User: The target is TonB family protein, from Xanthomonadaceae.
Target sequence: PPSPPLPPGPSEATPGRDSWEGRVMARLERFRRYPVPARARRQEGVAYVRVSLSREGKLLALALENGTGHALLDQAALDTFRRAEPLPPVPADRSAPVELSFPVEFFMR
Starting antibody Fv, heavy chain (H:) and light chain (L:), each numbered sequentially: VH: EVQLVQSGAELKKPGESLKISCKASGYITQYDGIVWVRQMPGEGLEWMGSIYVYNGYARYSLSFEGRVTFSVDKSTTTAYLQWSSLKVSDSAIYYCARLREPSPNKFQYDPWGQGTLVTVSS VL: DIVMTQSPSSLSASVGDRVTITCRASQSIRNRLNWYQQKPGKAPKVLIYAASNLQSGIPSRFSGSGSGSHFTLTISSLQPEDFATYYCQEVRGLGPTTFGQGTKVEIK

Predicted complex (target, then binder):
Amino acid sequence: PPSPPLPPGPSEATPGRDSWEGRVMARLERFRRYPVPARARRQEGVAYVRVSLSREGKLLALALENGTGHALLDQAALDTFRRAEPLPPVPADRSAPVELSFPVEFFMR
Amino acid sequence: EVQLVQSGAELKKPGESLKISCKASGYITQYDGIVWVRQMPGEGLEWMGSIYVYNGYARYSLSFEGRVTFSVDKSTTTAYLQWSSLKVSDSAIYYCARLREPSPNKFQYDPWGQGTLVTVSS
Amino acid sequence: DIVMTQSPSSLSASVGDRVTITCRASQSIRNRLNWYQQKPGKAPKVLIYAASNLQSGIPSRFSGSGSGSHFTLTISSLQPEDFATYYCQEVRGLGPTTFGQGTKVEIK
Repeated sequence: PPSPPLPPGPSEATPGRDSWEGRVMARLERFRRYPVPARARRQEGVAYVRVSLSREGKLLALALENGTGHALLDQAALDTFRRAEPLPPVPADRSAPVELSFPVEFFMR
Repeated sequence: EVQLVQSGAELKKPGESLKISCKASGYITQYDGIVWVRQMPGEGLEWMGSIYVYNGYARYSLSFEGRVTFSVDKSTTTAYLQWSSLKVSDSAIYYCARLREPSPNKFQYDPWGQGTLVTVSS
Repeated sequence: DIVMTQSPSSLSASVGDRVTITCRASQSIRNRLNWYQQKPGKAPKVLIYAASNLQSGIPSRFSGSGSGSHFTLTISSLQPEDFATYYCQEVRGLGPTTFGQGTKVEIK
């Protein structure tokens, strides 16, 4: 189904690399694992995973929001979050629990 | 029917800061990114980096990491490119573009902003 | 670190000519290759995405082909408005991306 419009977000832009979101992405990249059968089938894509995180970085909810079109990669994206738990703690200046989406990329090199 | 409108041309001196903008109008999805591309006078296109509109995560090319900062204001769908201290070598045209996925796993930059000319001279 | 090399760097052609521009990637990029056109003083615009998909609104005289590390953009019958610089691009969505150095198509 088509993606919804961009929802209202925080008022100010988040600097990428030094942000909490950036630290989450860096940790996800460390735990991402390209499934052997998906690589053998030359499957690629980006999965968008919606998560709800406690202040401490525990996964309260985890769902595939938009998939790659490949079941193996979609499952690998969800598994990345499970292996990376706990994620970086949510900063004190944000409400917790926090709900947002993160991309998990699978591209062959 | 998305349009990207960039802020106007800038004439600056070395050492000054600068923040230029790229405002998206029309229907932007939460999966879209904004990319920044530099074009030096008479030269080709150079990817500077990308930022996701929804979560603000940015990736920078090695050439620009530590030299510029990307940001996004989700409430106004505006992306920003910022220098803390400009150099004469930063003189160029800076384009923004929307990173989108018209079909699964098929990515493109569409549309592009009109470009912002930045001139840095002593 | 993927290097995209276009060939030729420039060419002269007449209206009506068939024009072929090539783009070589330093390693396989499957079909992750786009083509853009840029006219002087204007922003680039996408012509072809994913190697061979013609962007909506682009004339059918433009076509793309290839996969892996060798790609071509063909203009079957060059028109006056096609004199421009053309760029290939390896794109990985969220990750690093690389443009070719460009091919300038000039009037003979």
Every structure and every binding outcome discussed here is computed by a model; none has been measured in the lab.
The first design makes one swap in CDR-H2, H:A58N. Sort it into one of three bins: predicted stronger binder, weaker binder, or no change.

Expert: Predicted weaker binder, so the starting design remains the running best. H:A58 only grazes the target's G16. N58 can't be placed with confidence, so its contacts can't be read. Perhaps the larger, polar side chain fits poorly there, but that is only an inference.

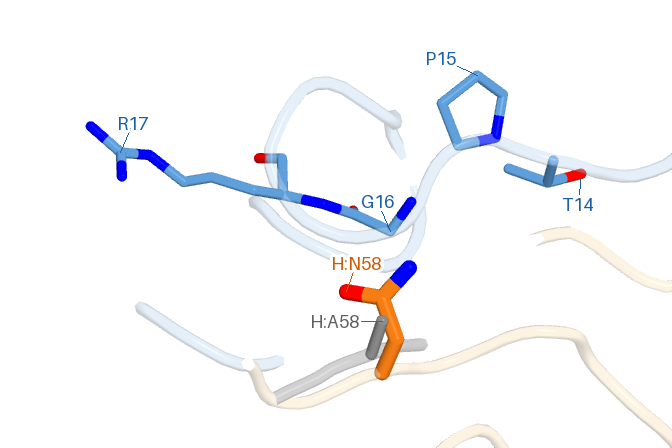
H:A58N laid onto the earlier design's pose, with the old side chain gray, the new one orange, and the target's T14, P15, G16 and R17 blue. In every panel, a dashed line is a polar contact in that particular model; the text goes by what most predictions agree on, which may be fewer bonds.

User: Still on the starting design, take H:N55F, also in CDR-H2. Tighter or looser predicted binding?

Expert: Tighter, by prediction, and F55 is carried forward in a new running best. N55 packs against the target's E21, whereas F55 packs against its S101 and P103. A likely reason is that a large nonpolar ring suits the proline better than a small polar side chain. Elsewhere, H:N105 gains an H-bond to the backbone of the target's V46, while H:Y31 loses one to E65.

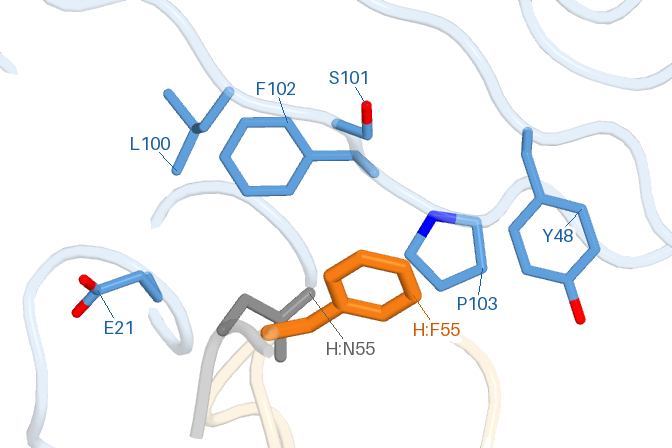
H:N55F beside the target's E21, Y48, L100, S101, F102 and P103.

User: Now H:F55A/H:E101R/L:P96S on the running best. Does this variant lose predicted affinity for the target?

Expert: Yes, affinity is predicted to fall, and the running best stays. A55 gives up the packing on the target's S101 and P103 and just brushes E21. In CDR-H3, E101 has an H-bond to the target's Y48; R101 packs on Y48 and H-bonds to N66 instead. L:P96, in CDR-L3, has no steady target contact before or after. The missing ring at 55 may matter most, but the three swaps aren't separated.

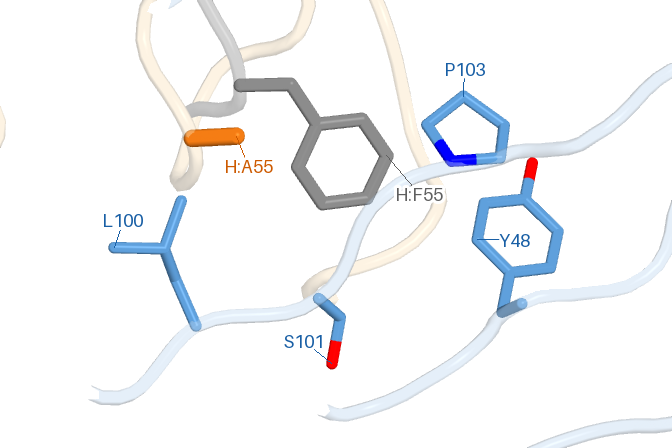
H:F55A beside the target's Y48, L100, S101 and P103.

User: Next is H:N105S/H:F107R/L:G93K, two swaps in CDR-H3 and one in CDR-L3. How well is this binder expected to bind?

Expert: Probably much less well than the running best, which is kept. N105 packs on the target's G45 and H-bonds to the backbone of V46 and T68; S105 has no steady contact. F107 trades its packing on V46 for a salt bridge between R107 and the target's E105. K93 packs on the target's F107, which G93 hardly meets. The whole pose also shifts, so the new salt bridge evidently doesn't make up for the other changes, whichever swap is to blame.

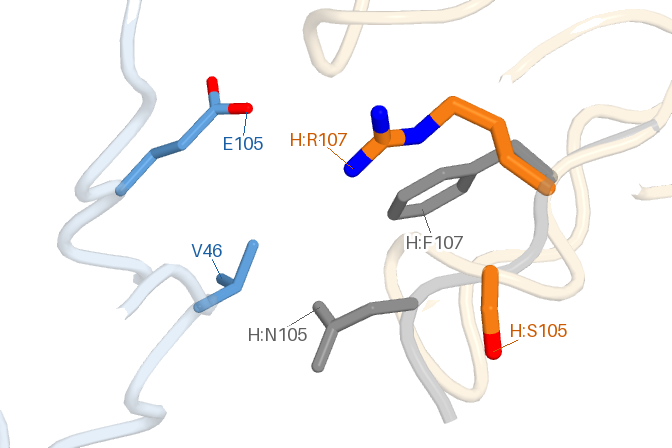
H:N105S and H:F107R, with the old binder laid onto the new pose, beside the target's V46 and E105.

User: Then H:Y52N/H:N105R/H:F107E. Would that likely compromise the predicted hold on the target?

Expert: Yes, the hold is predicted to weaken, and the running best stands. In CDR-H2, Y52 packs on the target's P103 and H-bonds to E105; N52 has no steady contact. R105 also loses N105's contacts with G45, V46 and T68, and E107 merely grazes the target's F107. Losing the tyrosine's ring and hydroxyl together is a plausible part of the cause, though all three positions change at once.

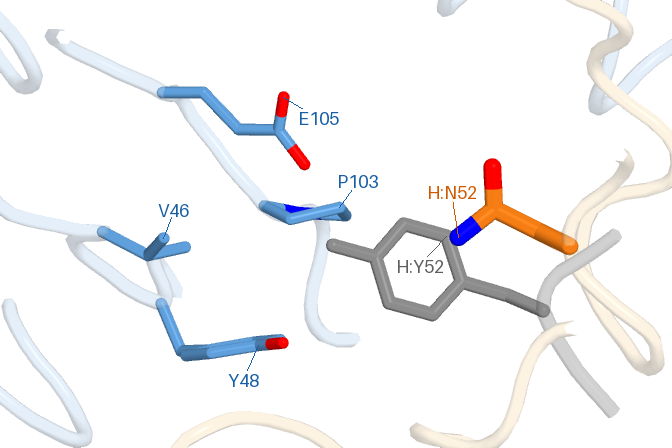
H:Y52N beside the target's V46, Y48, P103 and E105.

User: A milder change at that position comes with a light-chain swap: H:Y52F/L:L94P. Predicted stronger, weaker, or no change?

Expert: Predicted weaker; the running best is unchanged. F52 still packs on the target's P103 but loses the H-bond to E105, as expected without a hydroxyl. In CDR-L3, L94's backbone H-bond to E105 gives way to packing by P94. The pose shifts, and H:E101 loses its H-bond to the target's Y48. The two swaps can't be told apart.

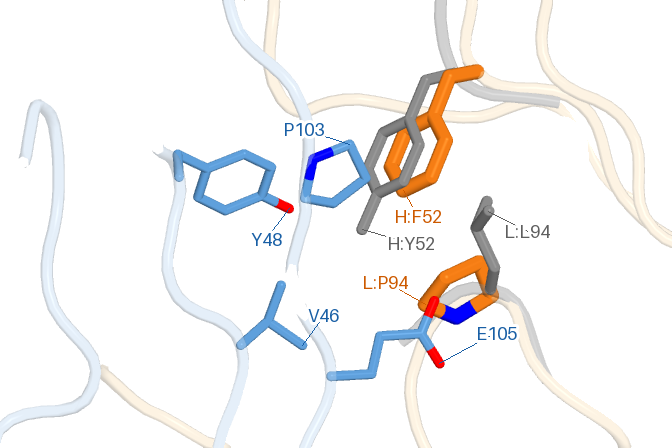
H:Y52F and L:L94P beside the target's V46, Y48, P103 and E105.

User: What about three CDR-H2 swaps, H:Y52F/H:Y57W/H:R59M? Tighter or looser, by prediction?

Expert: Much looser, by prediction, so nothing is carried forward. In the running best, Y57 packs on the target's G22 and M25, and R59 forms salt bridges with E29 and E105. None of the three new side chains can be placed reliably. One inference is that uncharged M59 can't replace the arginine's salt bridges, but the swaps aren't isolated.

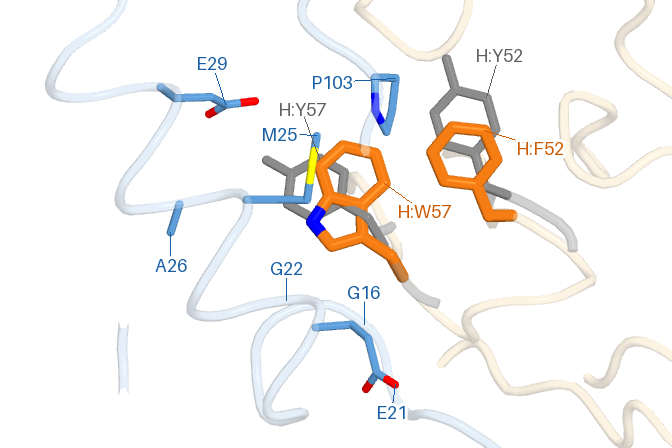
H:Y57W and H:Y52F laid onto the earlier design's pose, beside the target's G16, E21, G22, M25, A26, E29 and P103.

User: H:Y31G/H:F55Y/L:G93E touches CDR-H1, CDR-H2 and CDR-L3. Is affinity predicted to be lost?

Expert: Yes, some is predicted to be lost, and the running best holds. Y31 packs on the target's Y48, which G31 hardly reaches. Y55 actually gains contacts, packing on E21, M25, S101, F102 and P103 and H-bonding to the backbone of S101. L:E93 does little. But the pose shifts, and H:N105 and H:F107 both lose their contacts with V46. Glycine's lack of a side chain may contribute; the contacts don't settle it.

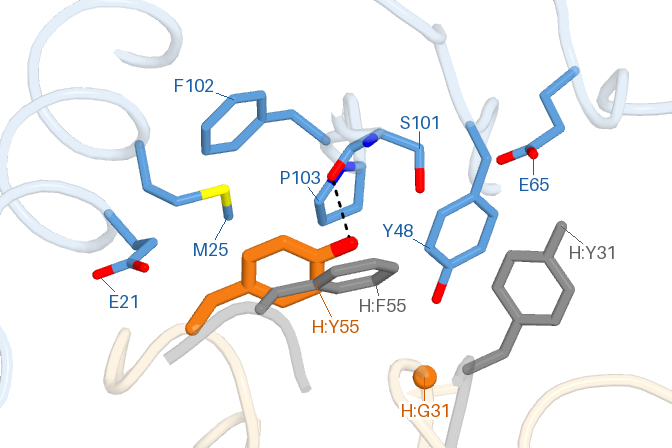
H:F55Y and H:Y31G beside the target's E21, M25, Y48, E65, S101, F102 and P103.

User: Now H:F55S/L:R32H, the second swap being in CDR-L1. How well is it expected to bind?

Expert: Probably about as well as the running best, which is kept. S55 packs on the target's F102 rather than S101 and P103. L:R32 has a salt bridge with E44 and packs on the target's F107; H32 keeps only an H-bond to E44. The pose shifts, and contacts gained elsewhere, such as a backbone H-bond from L:G95 to R109, may offset the losses.

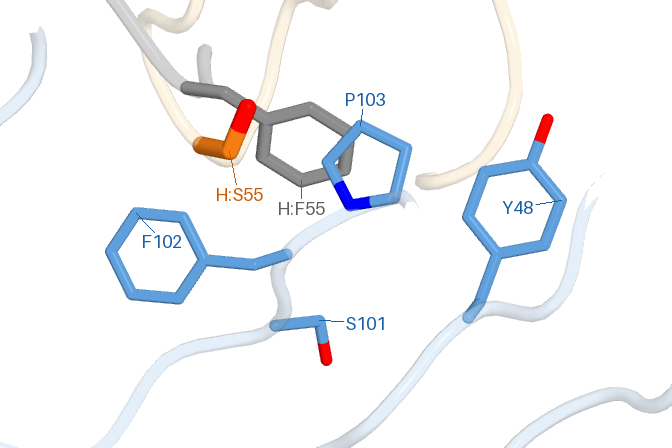
H:F55S beside the target's Y48, S101, F102 and P103.

User: And H:R59H/H:N105T/L:G95N? Would it likely compromise the predicted hold?

Expert: Yes, probably, so the running best stays. H59 loses R59's salt bridges with the target's E29 and E105 and only skims R17. T105 has none of N105's contacts with G45, V46 and T68. In CDR-L3, N95 gains an H-bond to E105. Lost charge pairing at 59 is a reasonable suspect, but not an isolated one.

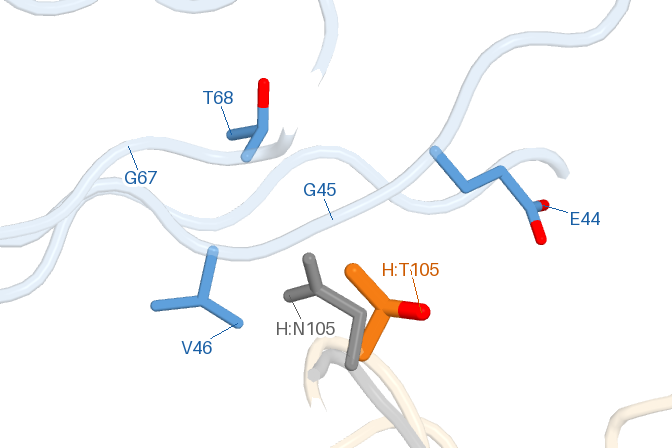
H:N105T beside the target's E44, G45, V46, G67 and T68.

User: Try H:P104R/L:R32F, in CDR-H3 and CDR-L1. Which bin does the prediction give?

Expert: Stronger binder, by a large predicted margin, and both swaps are carried forward in a new running best. P104 has no steady target contact; R104 H-bonds to the backbone of G67 and packs on T68 and G69. L:F32 loses the salt bridge with E44 but packs on that residue, while L:R92 gains a salt bridge with it. The long, polar arginine reaching a new patch probably helps, though the pair isn't separated.

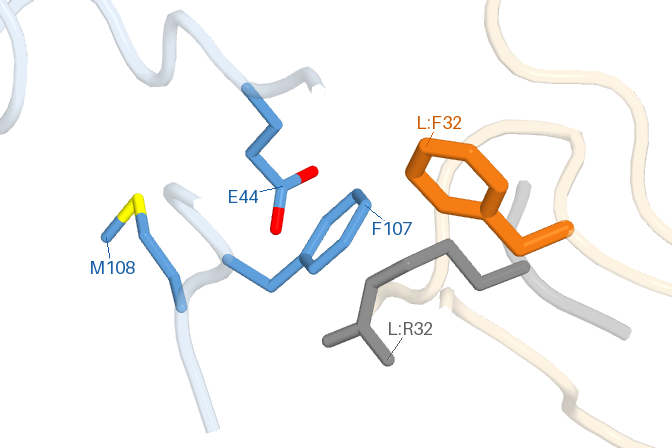
L:R32F beside the target's E44, F107 and M108.

User: On that new running best, H:Y31F/L:Q27G. Tighter or looser predicted binding?

Expert: Neither, really; binding is predicted to be about the same, and the running best stays. F31 keeps the packing on the target's Y48 and adds S101 and P103. In CDR-L1, Q27 only brushes R109, and G27 has no steady contact. The aromatic ring at 31 seems to matter more than its hydroxyl.

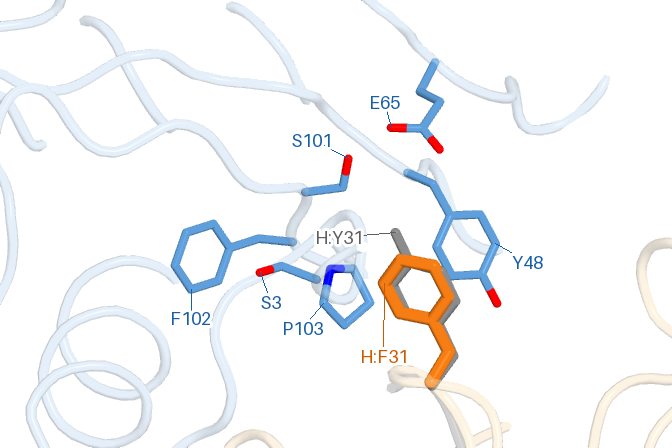
H:Y31F beside the target's S3, Y48, E65, S101, F102 and P103.

User: Does H:Y52F/H:G56M, both in CDR-H2, lose predicted affinity?

Expert: Yes, affinity is predicted to drop, and the running best is kept. F52 again loses the H-bond to the target's E105, along with packing on M25. M56 gains packing on A13, P15 and E21, where G56 makes only light contact. However, H:F55 loses its contacts with E21, G22 and M25. The bulkier M56 may disturb its neighbor, but Y52F could equally be responsible.

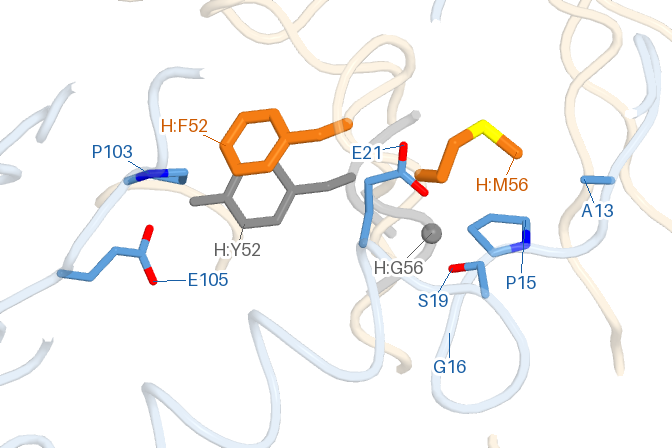
H:G56M and H:Y52F beside the target's A13, P15, G16, S19, E21, P103 and E105.

User: Then H:R59P/H:F107L. How well is it expected to bind?

Expert: Probably far less well than the running best, which stands. P59 loses the salt bridges with the target's E29 and E105, and L107 loses F107's packing on V46 and the target's own F107. Neither new residue has a steady contact. Proline can't supply arginine's charge, which is a likely factor, but the two swaps share the result.

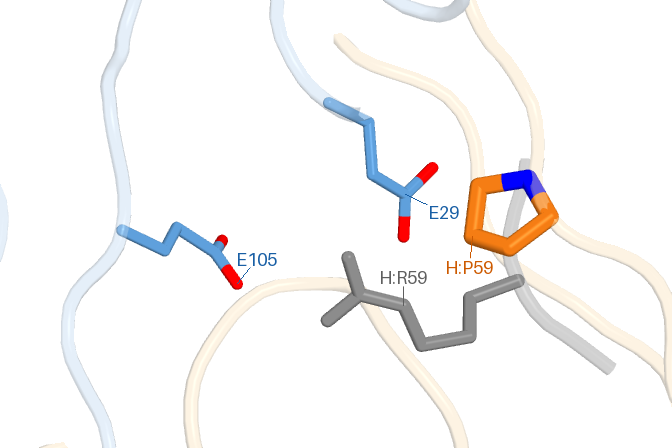
H:R59P beside the target's E29 and E105.

User: H:Q30K/H:Y54F/L:L94F spreads over CDR-H1, CDR-H2 and CDR-L3. Would it likely compromise the predicted hold?

Expert: Unlikely; the hold is predicted to tighten, and all three swaps are carried forward in a new running best. K30 loses Q30's H-bond to the backbone of the target's S101. F54 packs on E21 and L100, where Y54 packs on L6, P7 and L100. L:F94 keeps the backbone H-bond to E105, and L:I2 gains packing on R109. Other contacts disappear, so the contacts don't clearly explain the gain.

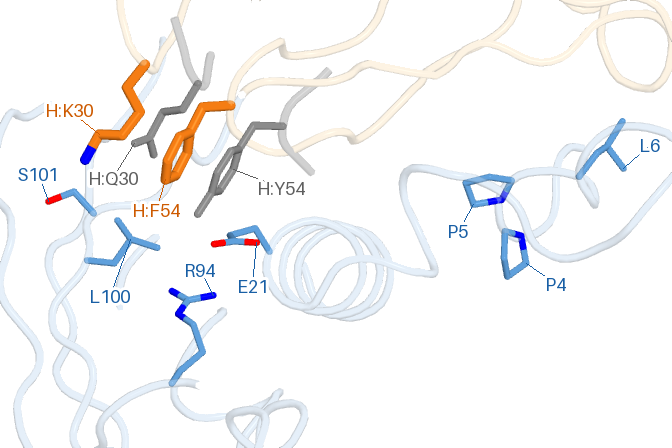
H:Y54F and H:Q30K beside the target's P4, P5, L6, E21, R94, L100 and S101.

User: What if H:F54Y restores the tyrosine on that running best? Predicted stronger, weaker, or no change?

Expert: No change of note is predicted, so F54 stays. Y54 keeps the packing on the target's L100 but loses E21. Either aromatic ring seems to serve here, which suggests the previous gain didn't rest on Y54F alone.

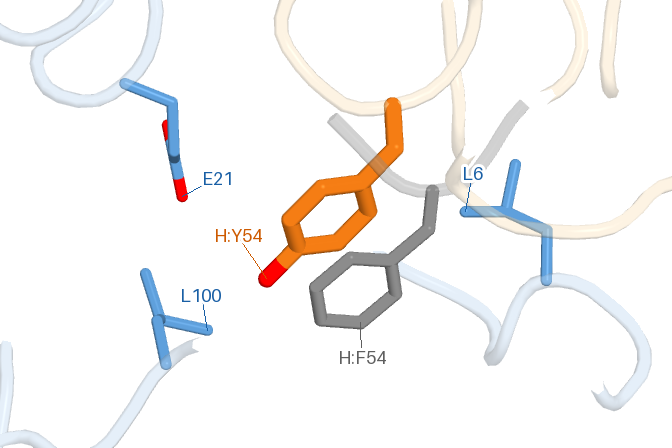
H:F54Y beside the target's L6, E21 and L100.

User: Which design is the overall best, and what does it contain?

Expert: The best is the one carrying H:N55F, H:P104R/L:R32F and H:Q30K/H:Y54F/L:L94F, predicted to bind far better than the start.
Final design: VH: EVQLVQSGAELKKPGESLKISCKASGYITKYDGIVWVRQMPGEGLEWMGSIYVFFGYARYSLSFEGRVTFSVDKSTTTAYLQWSSLKVSDSAIYYCARLREPSRNKFQYDPWGQGTLVTVSS VL: DIVMTQSPSSLSASVGDRVTITCRASQSIRNFLNWYQQKPGKAPKVLIYAASNLQSGIPSRFSGSGSGSHFTLTISSLQPEDFATYYCQEVRGFGPTTFGQGTKVEIK

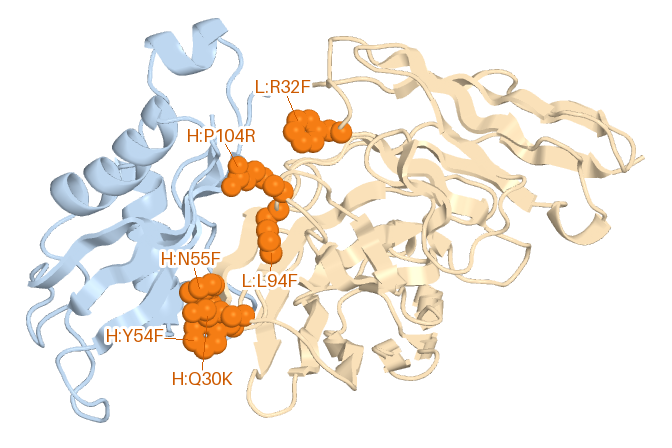
The whole final complex, with the target pale blue, the binder pale orange, and the side chains that differ from the start as orange spheres.

User: So what does this target want from a binder?

Expert: The predictions favor an aromatic CDR-H2 with one firm positive charge. Y52 packs on the target's P103 and H-bonds to E105; every design that replaces it is predicted weaker, always alongside other swaps. R59 pairs with E29 and E105, and methionine, histidine and proline all appear in losing combinations. F55 is the clearest single gain, over asparagine, though serine held level when paired with L:R32H. Position 54 accepts tyrosine or phenylalanine. Keep 58 small, since A58N alone is predicted to hurt, and be wary of bulk at 56.

In CDR-H1, an aromatic at 31 suits the target's Y48; glycine appears only in a weaker combination. In CDR-H3, keep N105 for its H-bonds to the target's backbone and F107 for its packing, as every combination replacing either is predicted weaker. R104 reaches G67 and T68 and belongs to the pair with the largest predicted gain.

On the light chain, R30 and R92 pair with the target's E44 in the final model, though neither was varied. Position 32 tolerates losing its arginine, and phenylalanine there is part of that same strong pair. At 94, leucine and phenylalanine both keep the backbone H-bond to E105, while proline loses it in a weaker design.

Above all, avoid giving up established contacts for a new one: an added salt bridge or extra packing often accompanies a weaker prediction. Where swaps came together, these remain leads to test singly.